Nanobody variants against a TGS domain-containing protein

The target was a TGS domain-containing protein from a Dehalococcoidales bacterium.

Target sequence, possibly a single domain of the protein: MELTQLDDDAAEGFRAEFGITEPGLDRIIKLSYELLGLISFFTIASDEVKAWSIPKGTDALKAAGKIHSDMERGFIRAEVISYNDMVKCGSLSEAHKKGLLRLEGKSYIVQDGDVITFLFNV

Starting nanobody, numbered sequentially rather than by an antibody scheme: QVQLVESGGGLVQAGGSLRLSCAASGSPISIYAIGWYRQAPGKQRDFLAVITTDGATDYADSVKGRFTISRDNAKNTAYLQMNSLKVEDTAVYYCAALGNLSHPNSYWGQGTQVTVSS

Predicted starting complex, target first:
């Protein structure tokens, strides 16, 4: 399900591919997000990057629920790295080596561009 | 699949210390974040501590400063060091290999009893 919702305009994690997208289309999509009060966070699983749209001010518990209700119900912690730190590291593996991932609880307010690994018990 | 067996539980006097072990088999513990939980009779299972695959840790407020989670991937084992034990720490203690999007199932041990006497 989530794989079919990924599109070039929503996938911030692949900005290098963005150069083939028309500049005007990108601006319209960004303005739509701003008008709707939305932000994006990303998950990485088995080298697959997915983008998720949530209202600004959404906490980590509810963000997990956007992915699946089981993850909300079984939520333990979120491992979070900012988009900027992720880009500087080049990979999640390098971010782990540098200790840049933070453990956050249920009430952490998700920030635009966060890359999140949810830990859950289901 | 990973199988987990807790050990190191027992009877200890208040103020004492105890070290629990969580031995894994069937899969390397290195691919899992590991959690420790406890359950007193008639109560829900409570989260105590988590250690990630790269060694970051976090704790429930009730045990912060008294309990320390650690892992030794070479021995395929995780640990919970419990200091300054209180009667209210009496419970069955469980370790768990926690799920994430890459491997969503969680796996539990059978538990080890810890009894803290005054």
């Amino acid at each position: 399900m989530e794989l079919t919702q990924l599109d070039d305009d929503a996938a911030e994690g692949f900005r290098a591919e963005f150069g083939i997208t028309e500049p005007g289309l990108d601006r319209i999509i960004k303005l739509s997000y701003e008008l709707l009060g939305l932000i994006s966070f990303f998950t990485i699983a088995s080298d697959e990057v997915k983008a998720w749209s949530i209202p600004k001010g959404t906490d980590a518990l509810k963000a997990a629920g956007k992915i699946h209700s089981d993850m909300e119900r079984g939520f333990i912690r979120a491992e979070v790295i900012s988009y900027n730190d992720m880009v500087k590291c080049g990979s999640l593996s390098e971010a782990h080596k540098k200790g840049l991932l933070r453990l956050e609880g249920k009430s952490y307010i998700v920030q635009d561009g966060d890359v999140i690994t949810f830990l859950f018990n289901v | 699949q990973v199988q987990l067996v807790e050990s190191g539980g027992g009877l200890v006097q208040a103020g004492g210390s105890l070290r629990l072990s969580c031995a894994a088999s069937g899969s390397p513990i290195s691919i899992y974040a590991i959690g420790w939980y406890r359950q007193a009779p008639g109560k829900q299972r409570d989260f105590l501590a988590v250690i990630t695959t790269d060694g970051a840790t976090d704790y429930a407020d009730s045990v912060k400063g008294r309990f320390t989670i650690s892992r030794d991937n070479a021995k395929n084992t995780a640990y919970l060091q419990m200091n300054s034990l209180k009667v209210e720490d009496t419970a069955v203690y469980y370790c768990a290999a926690l799920g994430n999007l890459s491997h969503p199932n969680s796996y539990w041990g059978q538990g080890t009893q810890v009894t803290v006497s005054s």

All structures and changes in binding described here were computed, and none was measured in the lab.

P104L was predicted to weaken binding greatly relative to the starting design, the first baseline. In the binder's CDR3, Pro104 had rested against the target's Phe120, and with leucine the model could not place the nanobody reliably. Proline restricts the backbone, so its ring may have been shaping the loop as well as supplying a contact. The change was dropped.

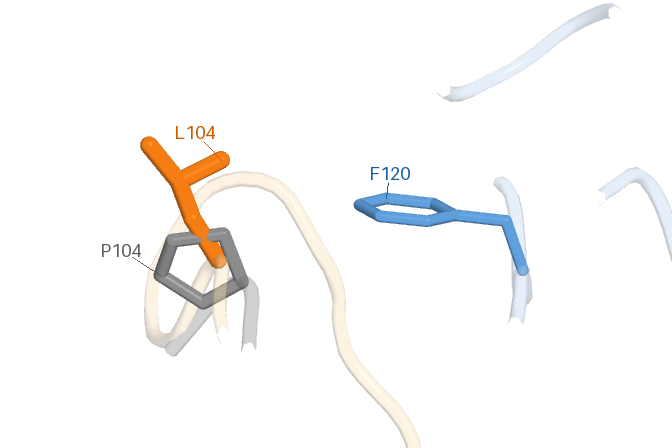
P104L beside the target's Phe120, with the old side chain gray, the new one orange and target residues blue, as in all the close-ups. Each close-up shows one of several predicted models, with close polar atoms joined by dashes; only those that persist from model to model count as bonds in the text.

With N100E and S106R together, the binder was expected to bind far less tightly. In CDR3, Asn100 had only grazed the target's strand from Thr117 to Phe120, while Ser106 hydrogen-bonded to the Phe120 backbone and lay against Asn121. The variant had no dependable pose. Both changes brought charge and length close to that strand, but the blame could not be divided, and neither was kept.

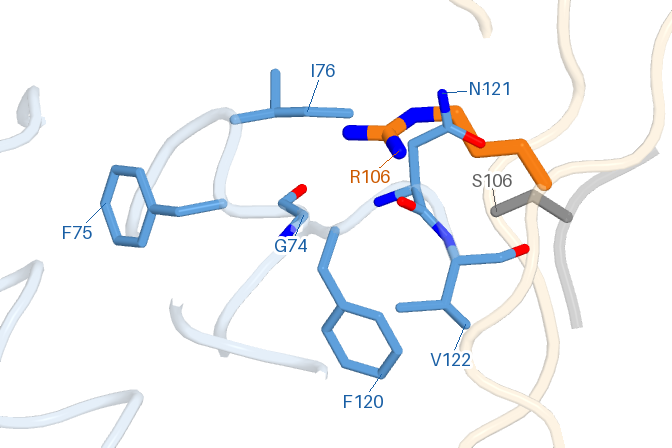
S106R laid onto the earlier design's pose, near the target's Ile76, Phe120, Asn121 and Val122.

I read the prediction for G99Y with L101M as a large loss for binding. The binder's Gly99 had made a backbone-to-backbone hydrogen bond with the target's Phe120, and its CDR3 neighbor Leu101 had contacted the target's Thr43 and Met71. No trustworthy complex emerged. Such a close backbone approach may leave little room for tyrosine, though this pair could not separate that effect from the methionine's. The baseline stood.

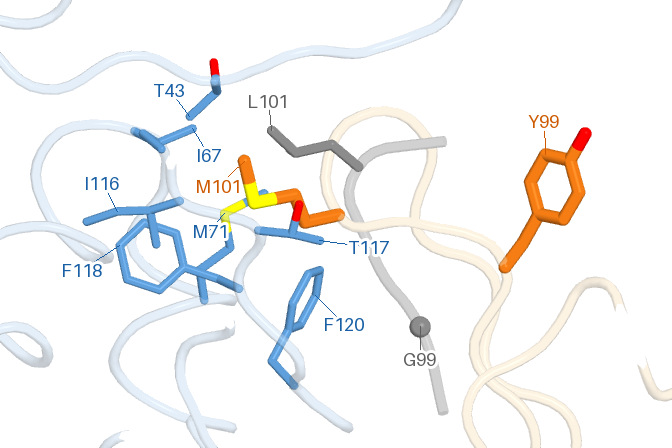
G99Y and L101M among target residues including Thr43, Met71 and Phe120.

For L101F, the computed verdict was destabilizing for binding. Leucine's fit against the target's Thr43 and Met71 gave way to an uncertain pose. Phenylalanine is also hydrophobic, so its larger, flat ring was the likelier problem, and leucine stayed.

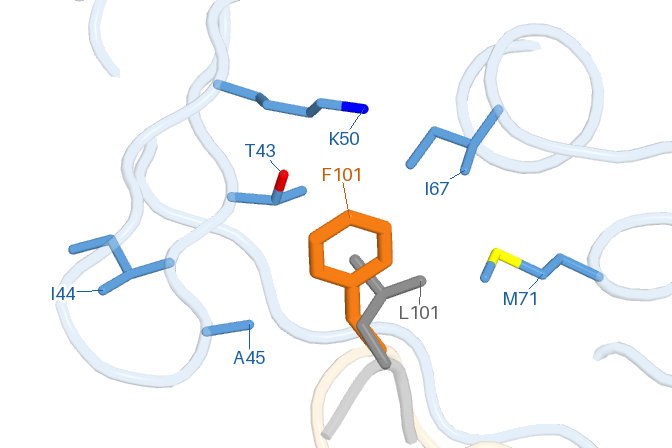
L101F near the target's Thr43, Ala45, Ile67 and Met71.

Modelling D58E suggested much poorer binding to the target. Asp58, in the binder's CDR2, had formed a salt bridge with the target's Arg77. Glutamate kept the charge and added just one methylene, yet the complex could no longer be modelled with confidence. The bridge may depend on exact reach, although the contacts did not explain so large a loss. Aspartate was retained.

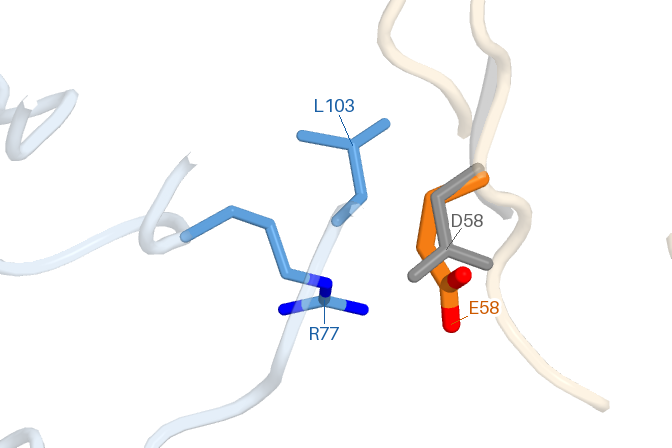
D58E with the target's Arg77 and Leu103.

D54H was predicted to improve binding. In CDR2, Asp54 had touched and hydrogen-bonded to the target's His96, but it also sat near the like charge of Glu79. Histidine packed against the target's Leu92 and Leu101, with a backbone hydrogen bond to His96. Elsewhere, the binder's Thr52 gained a hydrogen bond to Glu79, and its Ser106 gained one to Asn121. A compact, largely neutral ring probably both relieved the repulsion and suited the leucines. This variant became the baseline.

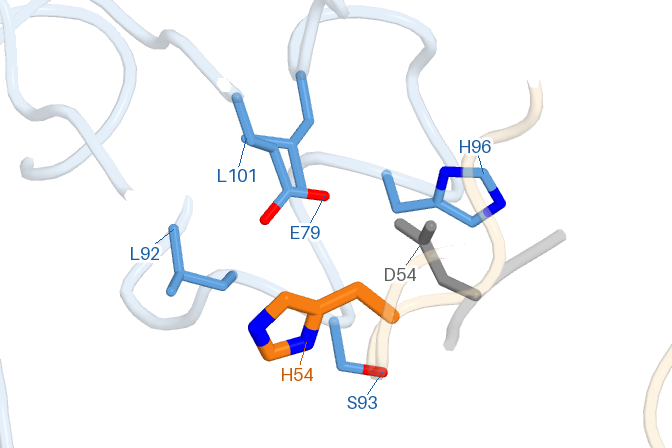
D54H among the target's Glu79, Leu92, His96 and Leu101.

With T57V, the binder was expected to bind about as tightly as the new baseline. Threonine and valine at this CDR2 position each merely brushed the target's Leu103. Exchanging a hydroxyl for a methyl apparently mattered little so far toward the edge of the contact, and the change was not adopted.

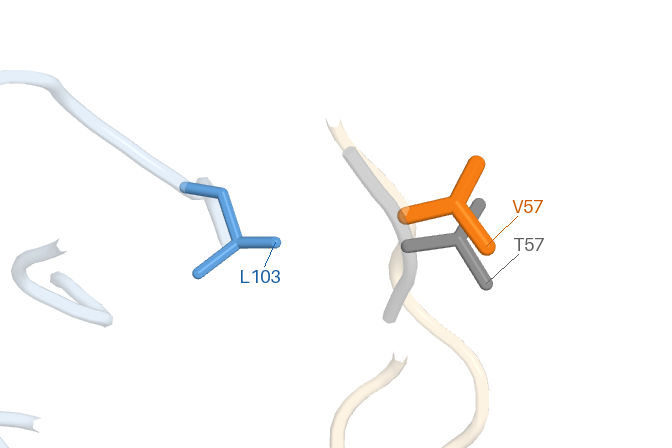
T57V beside the target's Leu103.

A56V came out as a predicted gain for binding. The binder's Ala56, also in CDR2, had packed only against the target's Leu103, whereas valine reached the target's Leu101 and Arg102 as well. The binder's His54 also picked up a hydrogen bond to Glu79. The branched side chain seemed to fill space that alanine had left open on a largely nonpolar patch. Val56 joined His54 in the baseline.

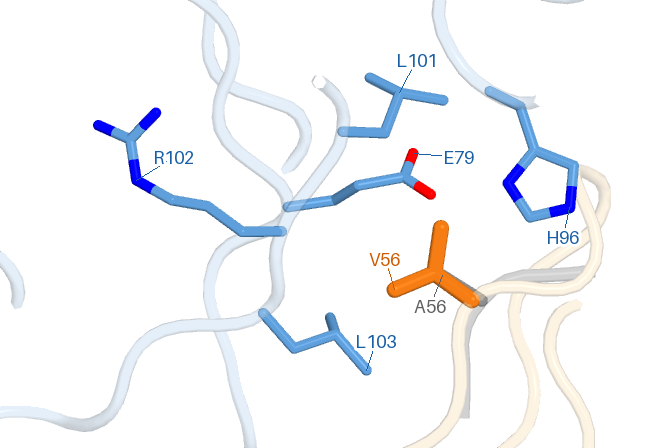
A56V with the target's Leu101, Arg102 and Leu103, and nearby Glu79 and His96.

The computed verdict on T52S was neutral for binding. In CDR2, Thr52 had hydrogen-bonded to the target's Glu79 and packed against both Glu79 and Leu103. Serine preserved the bond but gave up the packing, and the binder's Ser102 lost its hydrogen bond to the target's Ser46 backbone. I inferred that the hydroxyl mattered more than the methyl. With nothing gained, threonine remained.

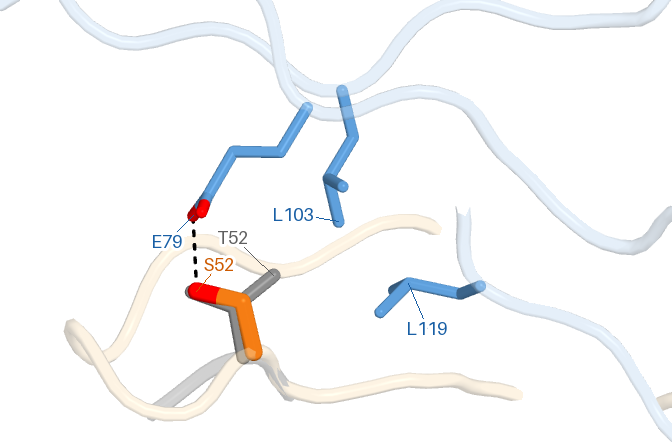
T52S near the target's Glu79, Leu103 and Leu119.

Modelling V50W pointed to far poorer binding. The binder's Val50, in CDR2, had made only glancing contact with the target's Arg77, Leu103 and Leu119, and tryptophan left the model without a credible binding pose. Light contact evidently did not imply spare room, and the indole probably exceeded whatever gap there was. The variant was discarded.

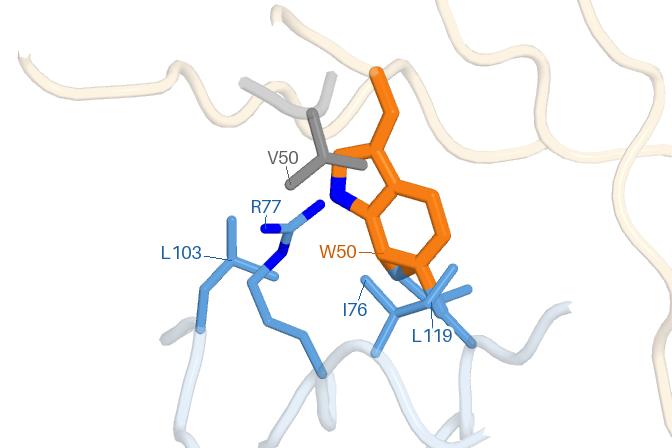
V50W among the target's Ile76, Arg77, Leu103 and Leu119.

V56I weakened predicted binding. Like valine, isoleucine lay against the target's Leu101 and Leu103, but it traded contact with Arg102 for His96, and the binder's Asp58 lost its packing against Leu103. Taken with the alanine result, this suggested a preferred size, with one carbon beyond valine enough to disturb the neighboring fit. Valine stayed.

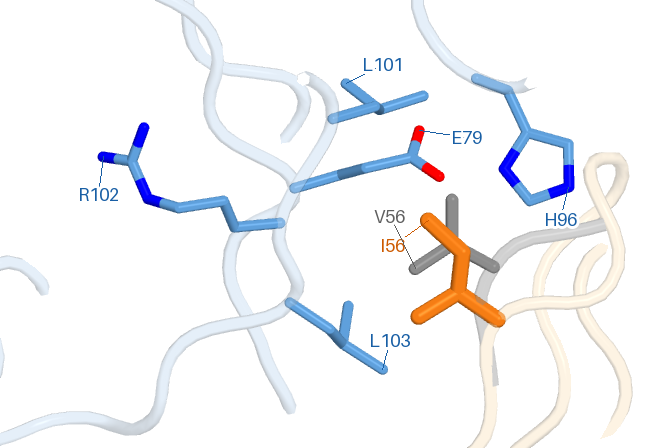
V56I with the target's His96, Leu101, Arg102 and Leu103.

With S102N, the binder was expected to hold on about as tightly as before. Ser102 in CDR3 had hydrogen-bonded to the backbone of the target's Ser46. Asparagine kept that bond, added one to the Ser46 side chain and packed against Ala45. The richer contacts brought no clear benefit, perhaps because water competes well for such polar groups, and the change was left out.

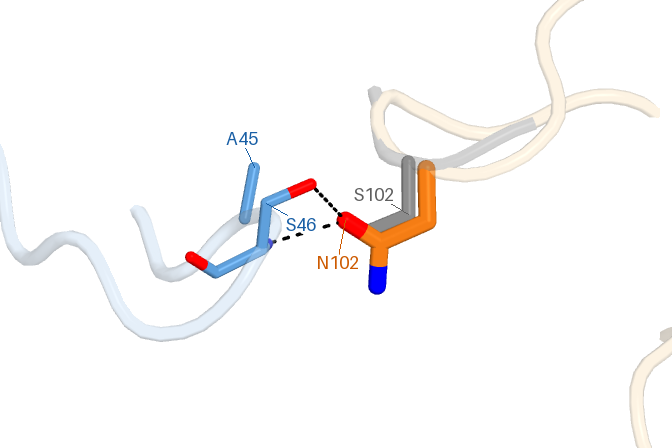
S102N beside the target's Ala45 and Ser46.

N100S with S102A was, by the prediction, a gain for binding. At binder position 100, serine skimmed the target's Thr117 to Phe120 just as asparagine had. At binder position 102, alanine gave up the hydrogen bond to the Ser46 backbone and only just reached the target's Ala45. These contacts did not explain the gain. Smaller side chains may have let CDR3 settle more easily, but neither change was tried alone, so neither could take the credit. Both entered the baseline.

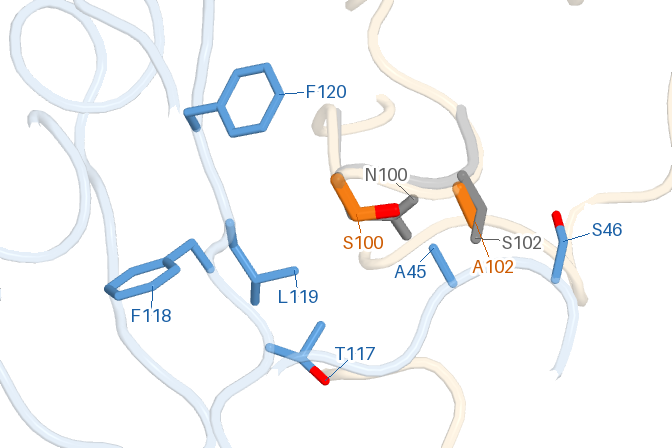
N100S and S102A with the target's Ala45, Ser46 and Thr117 to Phe120.

For G99F, the computed verdict was strongly destabilizing for binding. The binder's glycine had still been pairing its backbone with that of the target's Phe120, and phenylalanine yielded no reliable complex. This time the loss belonged to position 99 alone. A ring there probably blocked the close approach, or the loop needed a backbone shape that glycine adopts more readily. Glycine was kept.

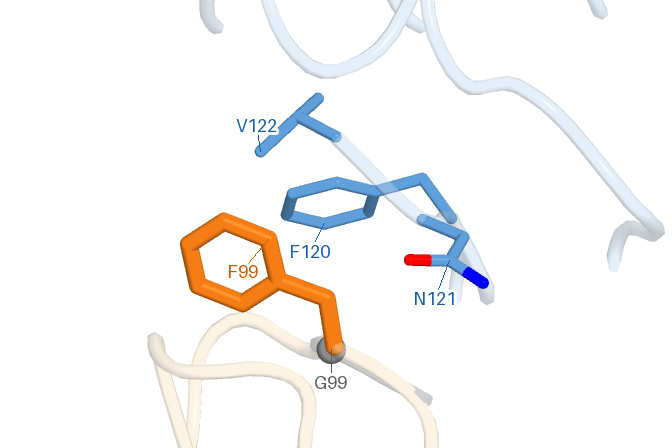
G99F near the target's Phe120, Asn121 and Val122.

Modelling Y59I suggested essentially unchanged binding. Tyr59, at the end of the binder's CDR2, had scarcely touched the target's Arg77, and isoleucine made no consistent contact with the target. The aromatic ring seemed to contribute little to the interface, and the baseline was left as it was.

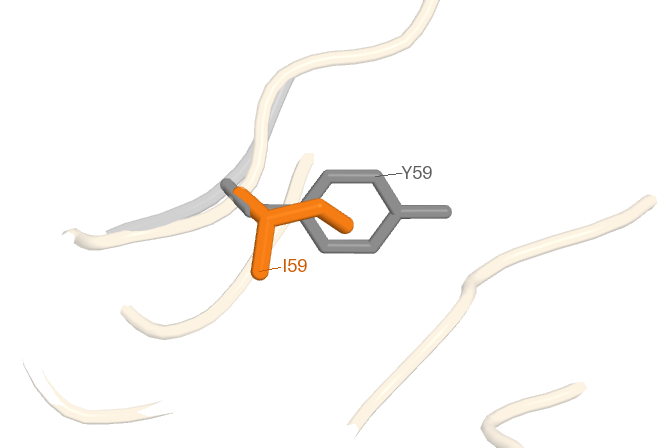
Y59I, with no target residue close enough to be drawn.

S106D had no appreciable effect on predicted binding. The binder's Ser106 had been hydrogen-bonding to the target's Asn121 and to the backbones of Phe120 and Val122. Aspartate retained only the Val122 bond and the packing against Asn121, while the binder's framework residue Tyr37 gained a hydrogen bond to Asn121. That rearrangement may have offset the losses, suggesting some tolerance for another short polar residue. Serine remained in the baseline.

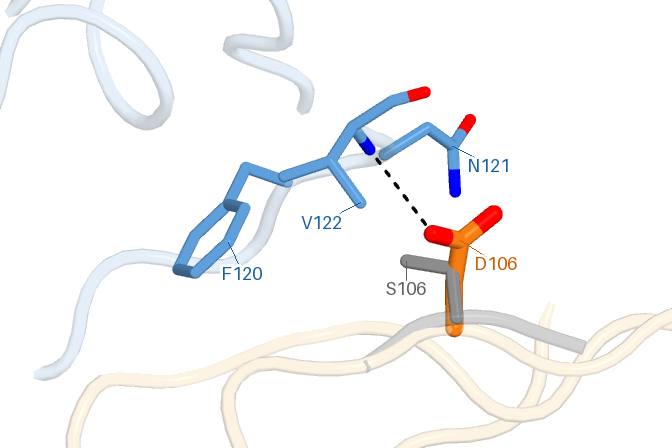
S106D with the target's Phe120, Asn121 and Val122.

With G99Y and P104M, the binder was expected to bind much less tightly. In the baseline, Gly99 made its backbone bond to the target's Phe120, while Pro104 only lightly touched Phe120 and Val122. The model found no convincing pose for the variant. Phenylalanine at 99 and leucine at 104 had each been very costly alone, so either change could plausibly have been responsible. Neither was carried forward.

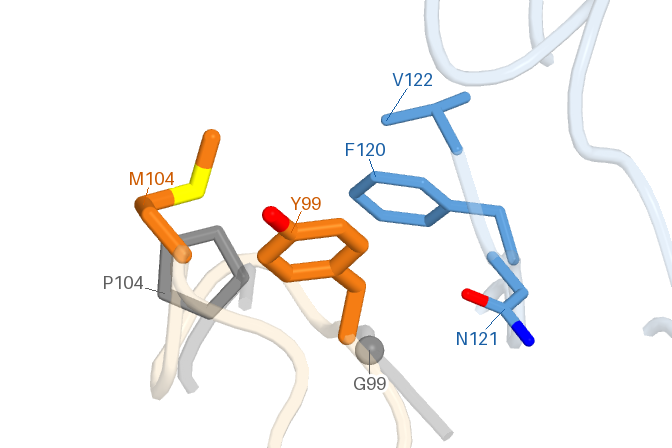
G99Y and P104M near the target's Phe120, Asn121 and Val122.

I read the prediction for H54R as a loss for binding. Arginine replaced the binder histidine's hydrogen bond to the target's Glu79 with a salt bridge, and kept both the packing on the target's Leu92 and Leu101 and the backbone bond to His96. The contacts alone did not account for the decline. Ordering a long side chain and partly burying its charge may have cost more than the bridge returned, so histidine stayed.

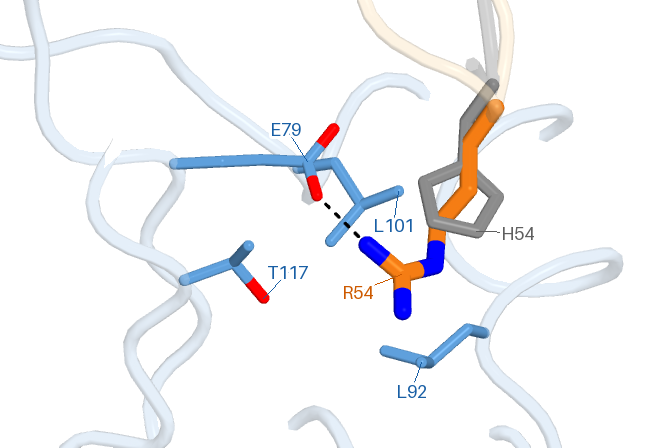
H54R among the target's Glu79, Leu92, Leu101 and Thr117.

The computed verdict on T52E was severely destabilizing for binding. The binder's Thr52 had hydrogen-bonded to the target's Glu79 and packed against it and Leu103, whereas glutamate left the pose unresolved. It probably put a longer, negative side chain against Glu79, where the small hydroxyl-bearing threonine and serine had both been accommodated. The change was rejected.

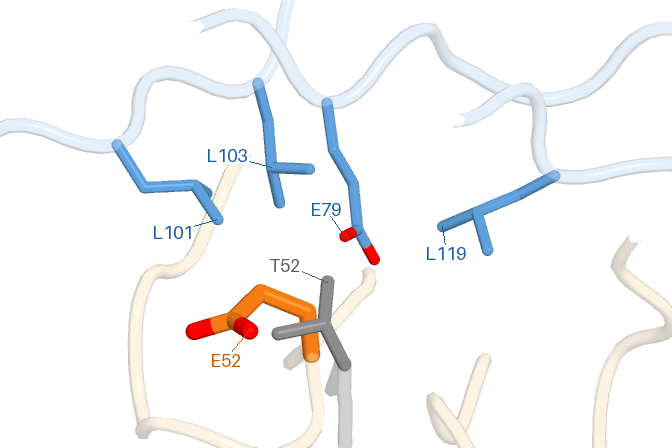
T52E near the target's Glu79, Leu101, Leu103 and Leu119.

The best design overall carried D54H, A56V, N100S and S102A. It was predicted to bind far better than the starting nanobody, and its interface was modelled with confidence.

Final sequence: QVQLVESGGGLVQAGGSLRLSCAASGSPISIYAIGWYRQAPGKQRDFLAVITTHGVTDYADSVKGRFTISRDNAKNTAYLQMNSLKVEDTAVYYCAALGSLAHPNSYWGQGTQVTVSS

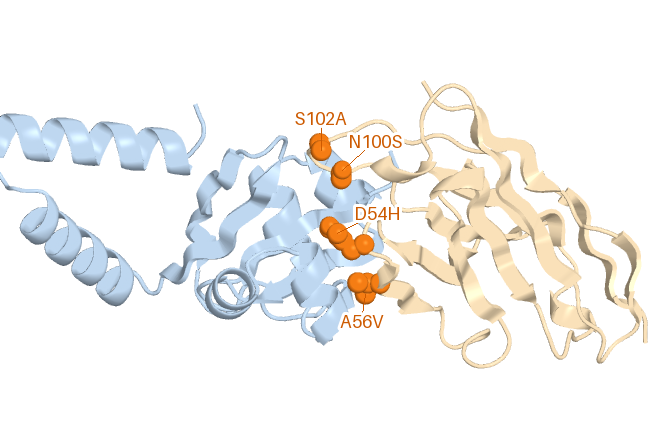
The whole final complex, with the target pale blue, the binder pale orange and the side chains that differ from the start shown as orange spheres.

Around the target's Glu79 and nearby leucines, the predictions favored compact, closely fitted CDR2 side chains. That meant threonine or serine at binder position 52 to bond with Glu79, histidine at 54 to meet both Glu79 and the target's Leu92 and Leu101, and valine at 56 against the target's Leu101 to Leu103. Aspartate at 58 was preferred for the salt bridge to Arg77, while 57 and 59 tolerated the changes tried.

Along the target's Phe120 to Val122, the predictions favored glycine at binder position 99 for backbone pairing and a short polar residue at 106. Elsewhere in CDR3 they favored leucine at 101, finally resting on the target's Ala45, proline at 104, and serine at 100 paired with alanine at 102. The binder's Phe47 and Leu98 covered the target's Ile76, its Ala33 met Leu119, and its Trp108 bonded to Asn121, though none of these was varied.

The predictions argued against acidic residues facing Glu79, aromatic bulk at binder positions 50, 99 and 101, and longer side chains at 54, 56 and 58. Added hydrogen bonds or salt bridges did not by themselves improve expected binding, and a close fit in size appeared to matter more.